User: How can an antibody grip a surface crowded with carboxylates, which are costly to pull out of water? The target is a TIGR00725 family protein, and the binder is an Fv.

Target sequence: MRVSLIGGGSVPPETAATAERVGRLAGERGHTLVCGGLGGVMEAACRGARDAGGETVGILPTADPADANEFVTTPVATGLGHARNALVPLNGDAVVAVDGGPGTLSELGFALVFDRPVAGLDTHAVDGVEACDSAAEALAYVEDVVGRP

Starting Fv: VH: DVQLQESGPSLVKPSQTLSLTCSVTGDTSLVQKVSWIRKFPGNRLEYMGYVTYQGTTGYNPSLKSRISITRDTSKNQYYLDLNSVTTEDTATYYCANLQKDYWGQGTLVTVSA VL: DIVLTQSPATLSVTPGNSVSLSCRASQSIYIDLHWYQQKSHESPRLLIKAAKYLASGIPSRFSGSGSGTDFTLSINSVETEDFGMYFCQQSGSVVLTFGGGTKLEIK

Structure prediction before any mutation:
Amino acid sequence: MRVSLIGGGSVPPETAATAERVGRLAGERGHTLVCGGLGGVMEAACRGARDAGGETVGILPTADPADANEFVTTPVATGLGHARNALVPLNGDAVVAVDGGPGTLSELGFALVFDRPVAGLDTHAVDGVEACDSAAEALAYVEDVVGRP
Amino acid sequence: DVQLQESGPSLVKPSQTLSLTCSVTGDTSLVQKVSWIRKFPGNRLEYMGYVTYQGTTGYNPSLKSRISITRDTSKNQYYLDLNSVTTEDTATYYCANLQKDYWGQGTLVTVSA
Amino acid sequence: DIVLTQSPATLSVTPGNSVSLSCRASQSIYIDLHWYQQKSHESPRLLIKAAKYLASGIPSRFSGSGSGTDFTLSINSVETEDFGMYFCQQSGSVVLTFGGGTKLEIK
């Protein structure tokens, strides 16, 4: 499936390590990682997915595909600025959120409006976001919910 | 500022159901998930399972036939039921939010005839 | 299930000396290994998360290292308040498991 990864563009190393673990597990399990294509959580998750041989899609706010981090395999320029935040959850079957700035909160809102399953790792406490303690738990949750009849 | 506190019986007879309550007080919005962990005599820790605010549960497979973890969000209470207990279930039981490292004080439950 | 093997089972140390505690996983868990301290009659307390990141409020004399299957908790210049049980805990799989613990005691 496609797993949308959302989170901050500039984060502490421990937060980046969590995102990298999510990306690595997604790649190992044959999922495509979808993200905003920039730094921080997005770059760490793409790095993890690529290390596991997984595909990464970066949906960029800018008009230049070259703005994507080096671990994005398919950059998608949009030129939409902040409006791009809706496209990241829209283009996933499920969402994993790591950390929480205002951009993450907006993406969580769109994910819930689009009825995407959402697993959270140290992110905003919002109804509809499943609180998980690990990348393994987060992926297991979204895989289970997407697999339901 | 959050407190978790376990409550329930300290003595349970074999074959009965052990039932414990975890009460969450203070800023309860910080607790979106409660896990149950027990410590056996001899200091071995076992993760038993969890329930989230949304009602999702996950159980240790070794306990899955006997365990039920539930919650009442209106009371900020989380419940552990362990069926068909034996003396091997004697332990100190903790409720916790692992994300925030909030733990109850633990409650010793002895299973004895 | 992922088995965590801690060694030694007991470690006797004179305050002021440094120690290292070992945790070995039965399969790779990348960096999903956490360390807890539990003193007598207290609840567990998180020391280190994700192999090496100090938890909030934990003194800098504690440090963690390792990835994959081999992990180490180090205590530089042990203080009398550090005696107690130490557990590693993995979150590399959905089923969380703990190590058997290392008892740190005064020599």

Expert: It has to compensate for the displaced water across helices and loops that mix acids with arginines and small nonpolar residues. Every structure and binding outcome here is computed, not measured. Numbering runs sequentially along each chain. Binder residues are marked heavy or light, and all others belong to the target. The parent sequence is the best design so far.

User: If we make heavy T52→K, do we lose affinity?

Expert: Yes, predicted affinity falls sharply. In CDR-H2, the threonine rests against target E130 and hydrogen-bonds to it. Lysine has a suitable charge but may be too long for so close a contact, though the variant yields no reliable structure to confirm this.

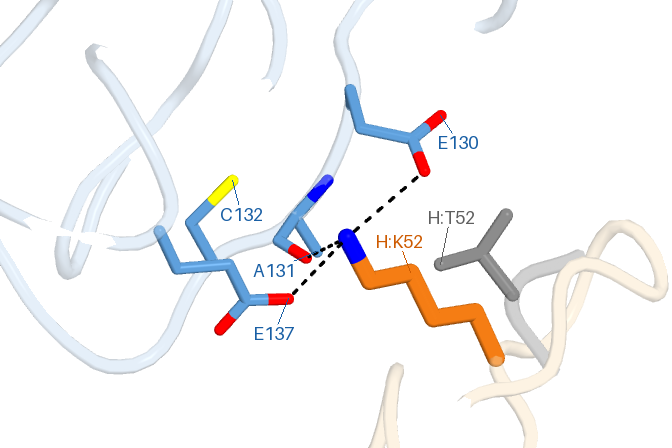
Heavy T52→K near target E130 and E137, with the old side chain gray, the new one orange and target residues blue. In every panel, a dashed line is a polar contact in that particular model; the description keeps to bonds found in a majority of the models.

User: Does combining heavy T56→S and L98→I with light D32→E and G92→P strengthen binding?

Expert: No, modelled binding weakens greatly. In the parent sequence, heavy T56 hydrogen-bonds to E130 and heavy L98 grazes D133, while target R21 is held by a salt bridge from light D32 and by the backbone of light G92. Proline could distort that backbone, but the variant cannot be placed reliably, and no substitution can be singled out.

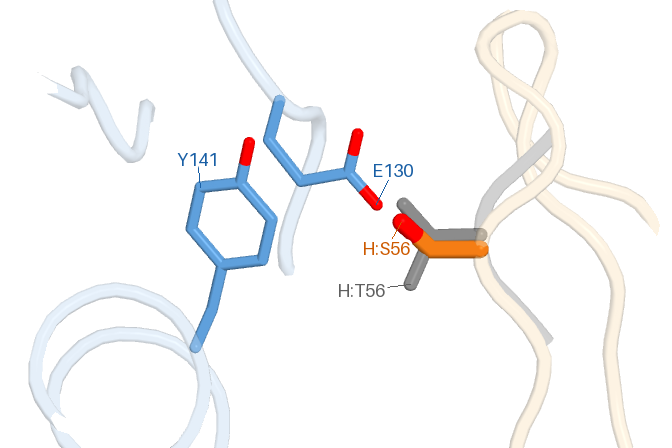
Heavy T56→S near target E130 and Y141, with the variant overlaid on the parent's pose.

User: What happens to binding in the light Y30→L variant?

Expert: It is predicted to go down. This CDR-L1 tyrosine lies against R21 and hydrogen-bonds to E20. Leucine keeps the R21 contact but has no hydroxyl, so the missing bond plausibly contributes to the drop.

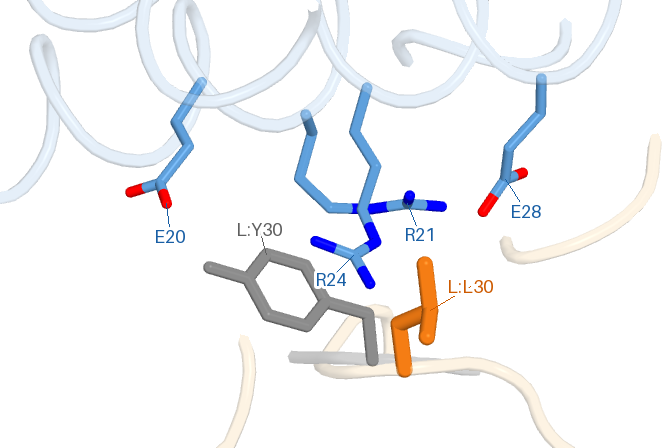
Light Y30→L beside target E20, R21 and R24.

User: If we make light D32→W, Y53→R, G92→M and S93→N, do we lose affinity?

Expert: Yes, computed affinity falls steeply. The variant gives up the acid paired with R21 and the ring covering P13 and E14, and adds bulk to CDR-L3 near R21 and A136. Crowding is possible, but with no dependable structure the cause stays open.

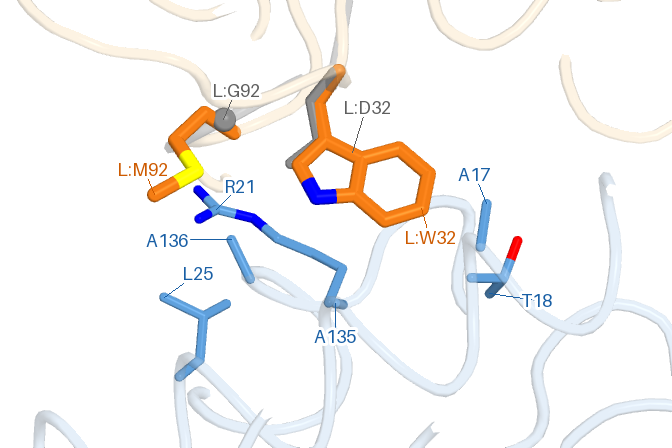
Light D32→W and G92→M near target A17, R21 and A136, overlaid on the parent's pose.

User: Does heavy Y50→V bring about stronger binding than that of the parent sequence?

Expert: No, predicted binding is much weaker. The CDR-H2 tyrosine leans on E137, and the valine variant has no well-defined bound position. The ring may also support neighbouring binder residues, since its target contact alone hardly explains so large a loss.

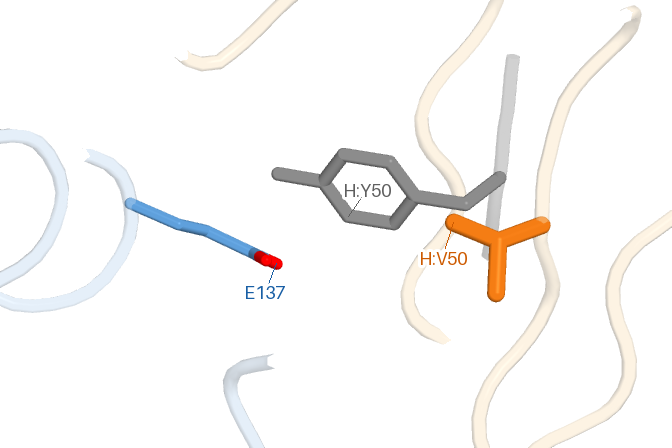
Heavy Y50→V beside target E137.

User: What happens with heavy Q54→F and L98→H plus light Y53→K and V94→Y?

Expert: Binding is expected to go down sharply. In the parent sequence, heavy Q54 meets G128, heavy L98 skims D133, light Y53 covers P13 and E14, and light V94 meets A136. Rings may fit poorly against G128 and A136, but no trustworthy structure emerges, and the effects cannot be separated.

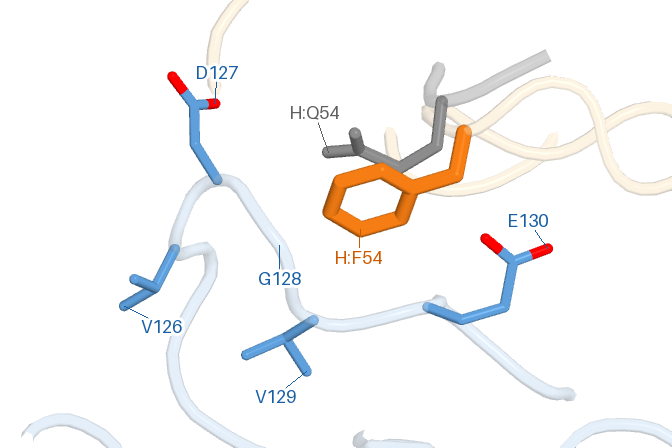
Heavy Q54→F by the target loop from V126 to E130, overlaid on the parent's pose.

User: If we make light K49→R, do we lose affinity?

Expert: No, predicted affinity is roughly kept. This framework position retains its salt bridge to E14 and now also presses against it, while heavy Y50 loses contact with E137. Either cation seems to serve, and the parent sequence keeps lysine.

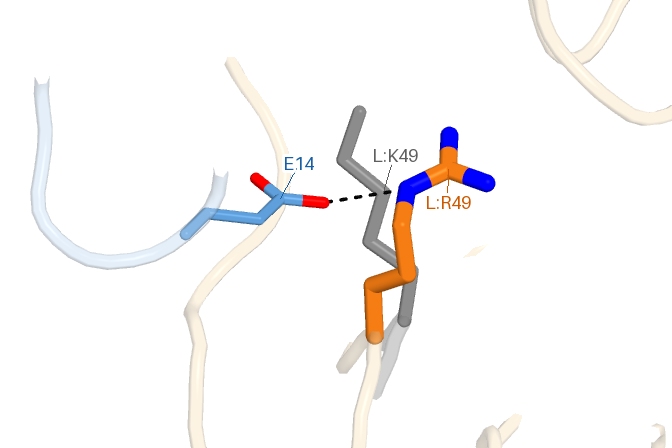
Light K49→R beside target E14.

User: Does combining heavy Y50→F and T52→D with light I31→S and D32→Q strengthen binding?

Expert: No, modelled binding weakens greatly. Heavy Y50 keeps a ring where it met E137, but light I31 loses the bulk that touched A17, an acid replaces a hydrogen-bond partner of E130, and R21 loses its countercharge. The charge changes are plausible causes, though untested alone and without a credible bound structure.

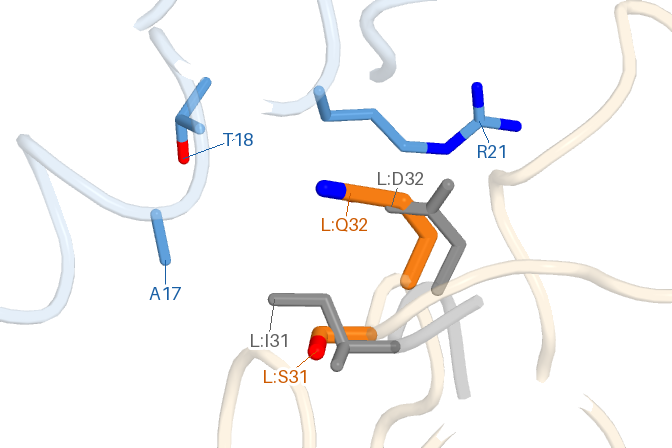
Light D32→Q and I31→S near target A17, T18 and R21.

User: What happens to binding in the light G92→M variant?

Expert: It is predicted to go down. The CDR-L3 backbone hydrogen bond to R21 disappears, and methionine only brushes R21 and A136. Heavy Y50 and heavy T56 also lose packing against E137 and E130, respectively, suggesting that the long side chain shifts the whole Fv.

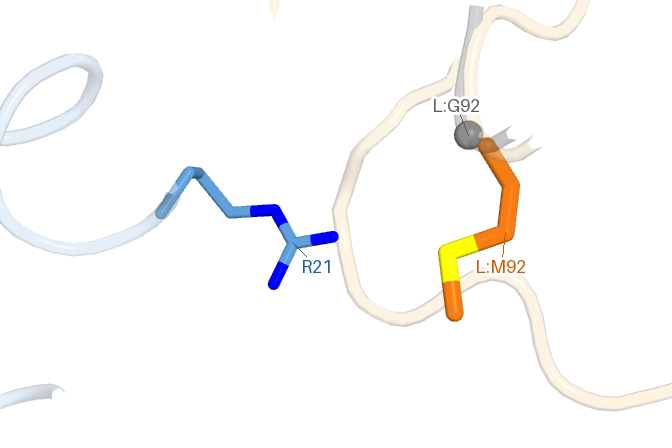
Light G92→M beside target R21.

User: If we make light Y53→I, do we lose affinity?

Expert: Yes, computed affinity falls a long way. The CDR-L2 ring spans P13 and E14, whereas isoleucine reaches only E14. Heavy T52 also lets go of E130, and light G92 loses its bond to R21. A flat ring against proline may help seat the entire binder.

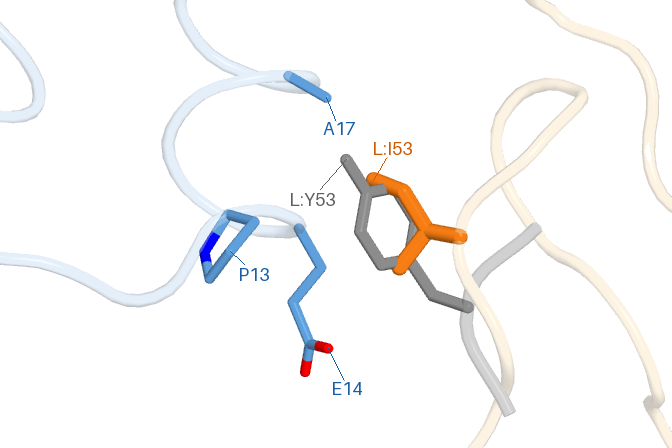
Light Y53→I near target P13, E14 and A17.

User: Does heavy S29→T bring about stronger binding?

Expert: No, predicted binding about matches the parent sequence, which stays unchanged. Both residues merely graze A125 from CDR-H1, so the extra methyl apparently has little to act on.

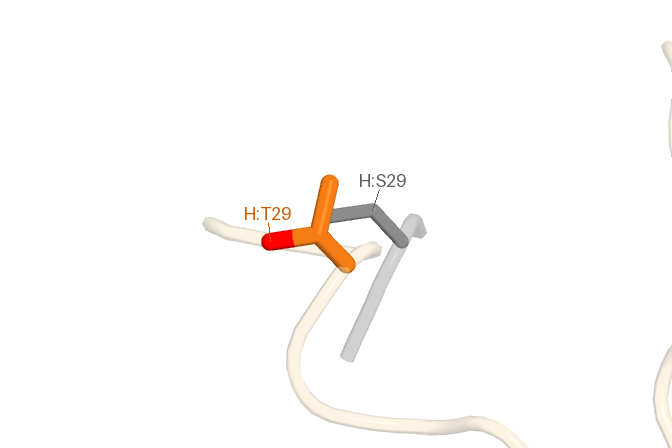
Heavy S29→T, with no target residue close enough to draw.

User: What happens to binding in the heavy Q99→R variant?

Expert: It is predicted to go up. The CDR-H3 glutamine hydrogen-bonds to D122. Arginine makes that a salt bridge, lies against D133, and hydrogen-bonds to T18 and the D133 backbone. Its reach and charge seem to suit this acidic spot, outweighing the loss of the bond between light G92 and R21. This variant becomes the parent sequence.

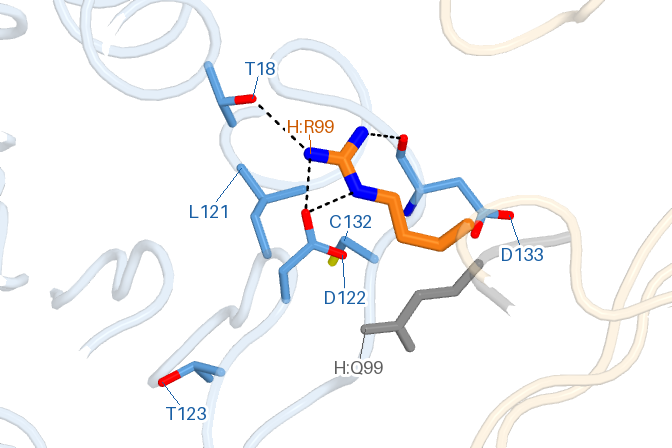
Heavy Q99→R among target T18, D122 and D133.

User: If we make heavy Q32→R with light Y53→F, S91→D and L96→R, do we lose affinity?

Expert: No, we gain predicted affinity, and all four substitutions carry forward. Heavy R32 keeps the A125 contact and adds a salt bridge to D127. In CDR-L3, light R96 pairs with D133 and E137 where leucine had no lasting contact, and light D91 settles against S134. Light F53 covers P13, E14 and A17, as tyrosine does in the parent sequence. The new charge pairs probably help, but none is tested alone.

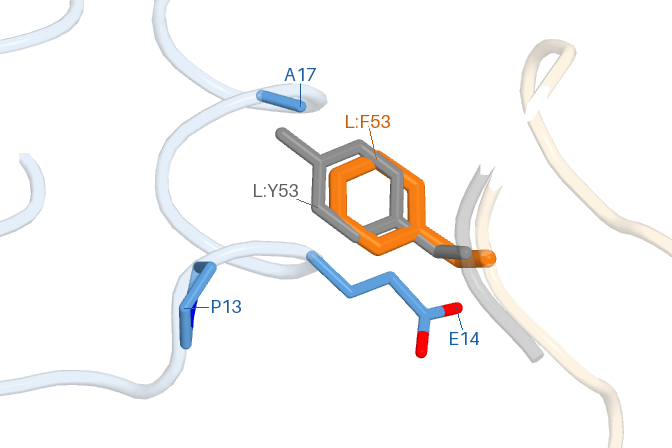
Light Y53→F against target P13, E14 and A17.

User: Does combining heavy R32→E and Y50→G with light Y30→V and R96→Y strengthen binding?

Expert: No, modelled binding weakens greatly. Heavy E32 loses the salt bridge to D127, and light Y96 replaces charge pairing at D133 and E137 with neutral hydrogen bonds. Heavy G50 no longer reaches E137, and light V30 drops the bond to E20. New contacts around T123, A125 and D127 evidently fail to compensate, though the blame cannot be divided.

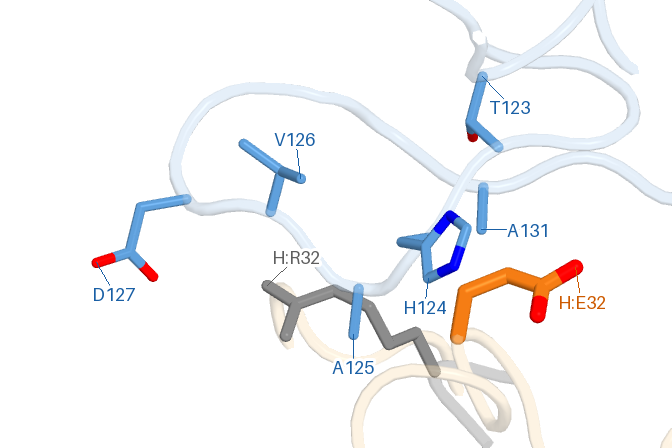
Heavy R32→E near target A125, D127 and A131.

User: What happens with heavy S29→R, Y50→K and L98→Y plus light I29→V?

Expert: Binding is expected to go down. Heavy K50 gains a salt bridge to E137 and light D91 a backbone bond to S134, while the other substituted residues make little or no contact. However, heavy R99 loses its hold on D122 and T18, so the combination may trade a well-placed charge pair for a less useful one.

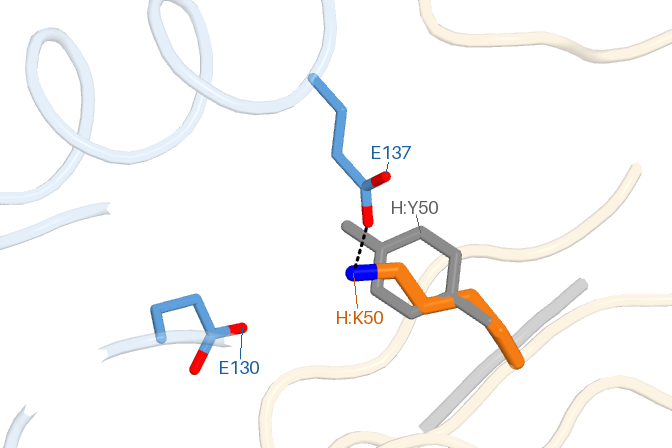
Heavy Y50→K near target E130 and E137.

User: If we make heavy T52→S with light I31→T, G92→A and S93→T, do we lose affinity?

Expert: No, computed affinity rises, and this becomes the parent sequence. Heavy S52 keeps the hydrogen bond to E130 with less packing, and light V94 gains contact with E137. Light T31 leaves A17, light A92 loses the backbone bond to R21 seen in the parent sequence, and light T93 still only skims A136. Heavy K33 and heavy R99 shed some packing too, so the contacts do not readily explain the gain.

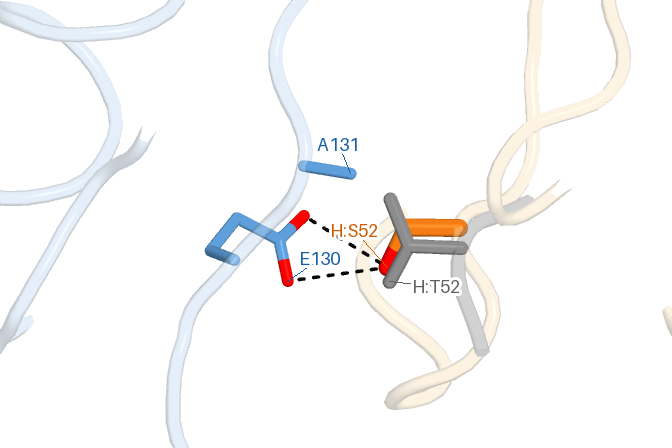
Heavy T52→S beside target E130 and A131.

User: Does combining heavy R32→I with light Y30→G, D32→V and F53→L strengthen binding?

Expert: No, predicted binding is far weaker. The variant removes the charges paired with D127 and R21, the ring against R21 and R24, and the ring over P13, E14 and A17. These losses may add up, but there is no reliable structure to show which matters most.

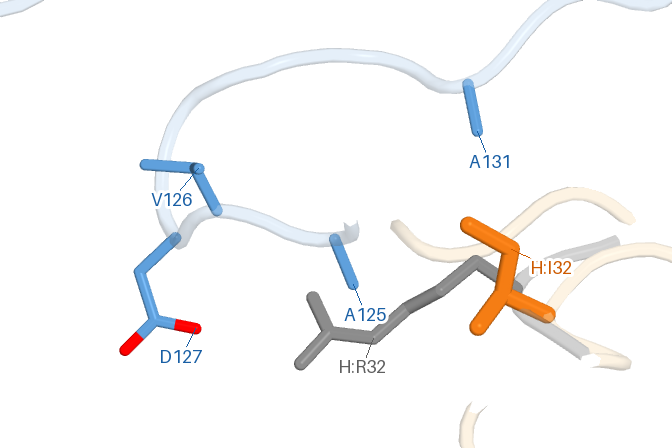
Heavy R32→I near target A125, D127 and A131.

User: Which design comes out best overall?

Expert: The one carrying heavy Q32→R, T52→S and Q99→R with light I31→T, Y53→F, S91→D, G92→A, S93→T and L96→R. It is predicted to bind far better than the start, and its interface is modelled with confidence.

Final Fv: VH: DVQLQESGPSLVKPSQTLSLTCSVTGDTSLVRKVSWIRKFPGNRLEYMGYVSYQGTTGYNPSLKSRISITRDTSKNQYYLDLNSVTTEDTATYYCANLRKDYWGQGTLVTVSA VL: DIVLTQSPATLSVTPGNSVSLSCRASQSIYTDLHWYQQKSHESPRLLIKAAKFLASGIPSRFSGSGSGTDFTLSINSVETEDFGMYFCQQDATVVRTFGGGTKLEIK

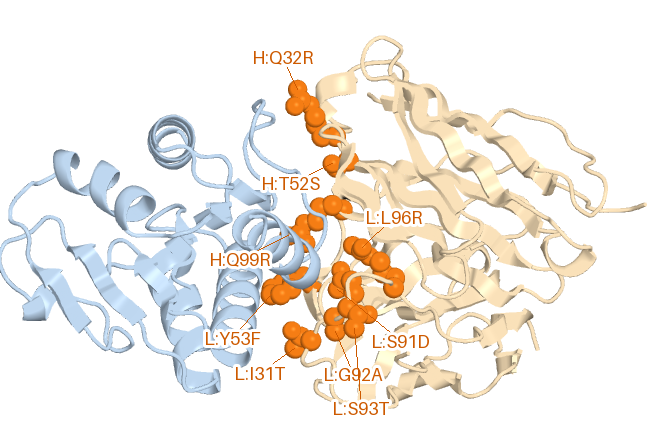
The final complex, with the target pale blue, the binder pale orange and side chains that differ from the start as orange spheres.

User: What does this target want from a binder?

Expert: The predictions favor long cations that reach particular acids: heavy R99 at D122, heavy R32 at D127, heavy K33 and light R96 at D133 and E137, and lysine or arginine at light position 49 for E14. Of these, only heavy R99 shows a gain in isolation. Target E130 is served by neutral hydrogen-bond donors, namely heavy S52, Q54 and T56.

Along the helix bearing R21, the predictions favor an acid at light position 32, tyrosine at light position 30, and an aromatic ring at light position 53 over P13 and E14. They also favor keeping heavy Y50, although it has no steady target contact in the final model, and a small residue at light position 92.

They argue against swapping those rings for aliphatic side chains, breaking established charge pairs, or adding a cation simply because an acid is nearby, as with lysine at heavy position 52.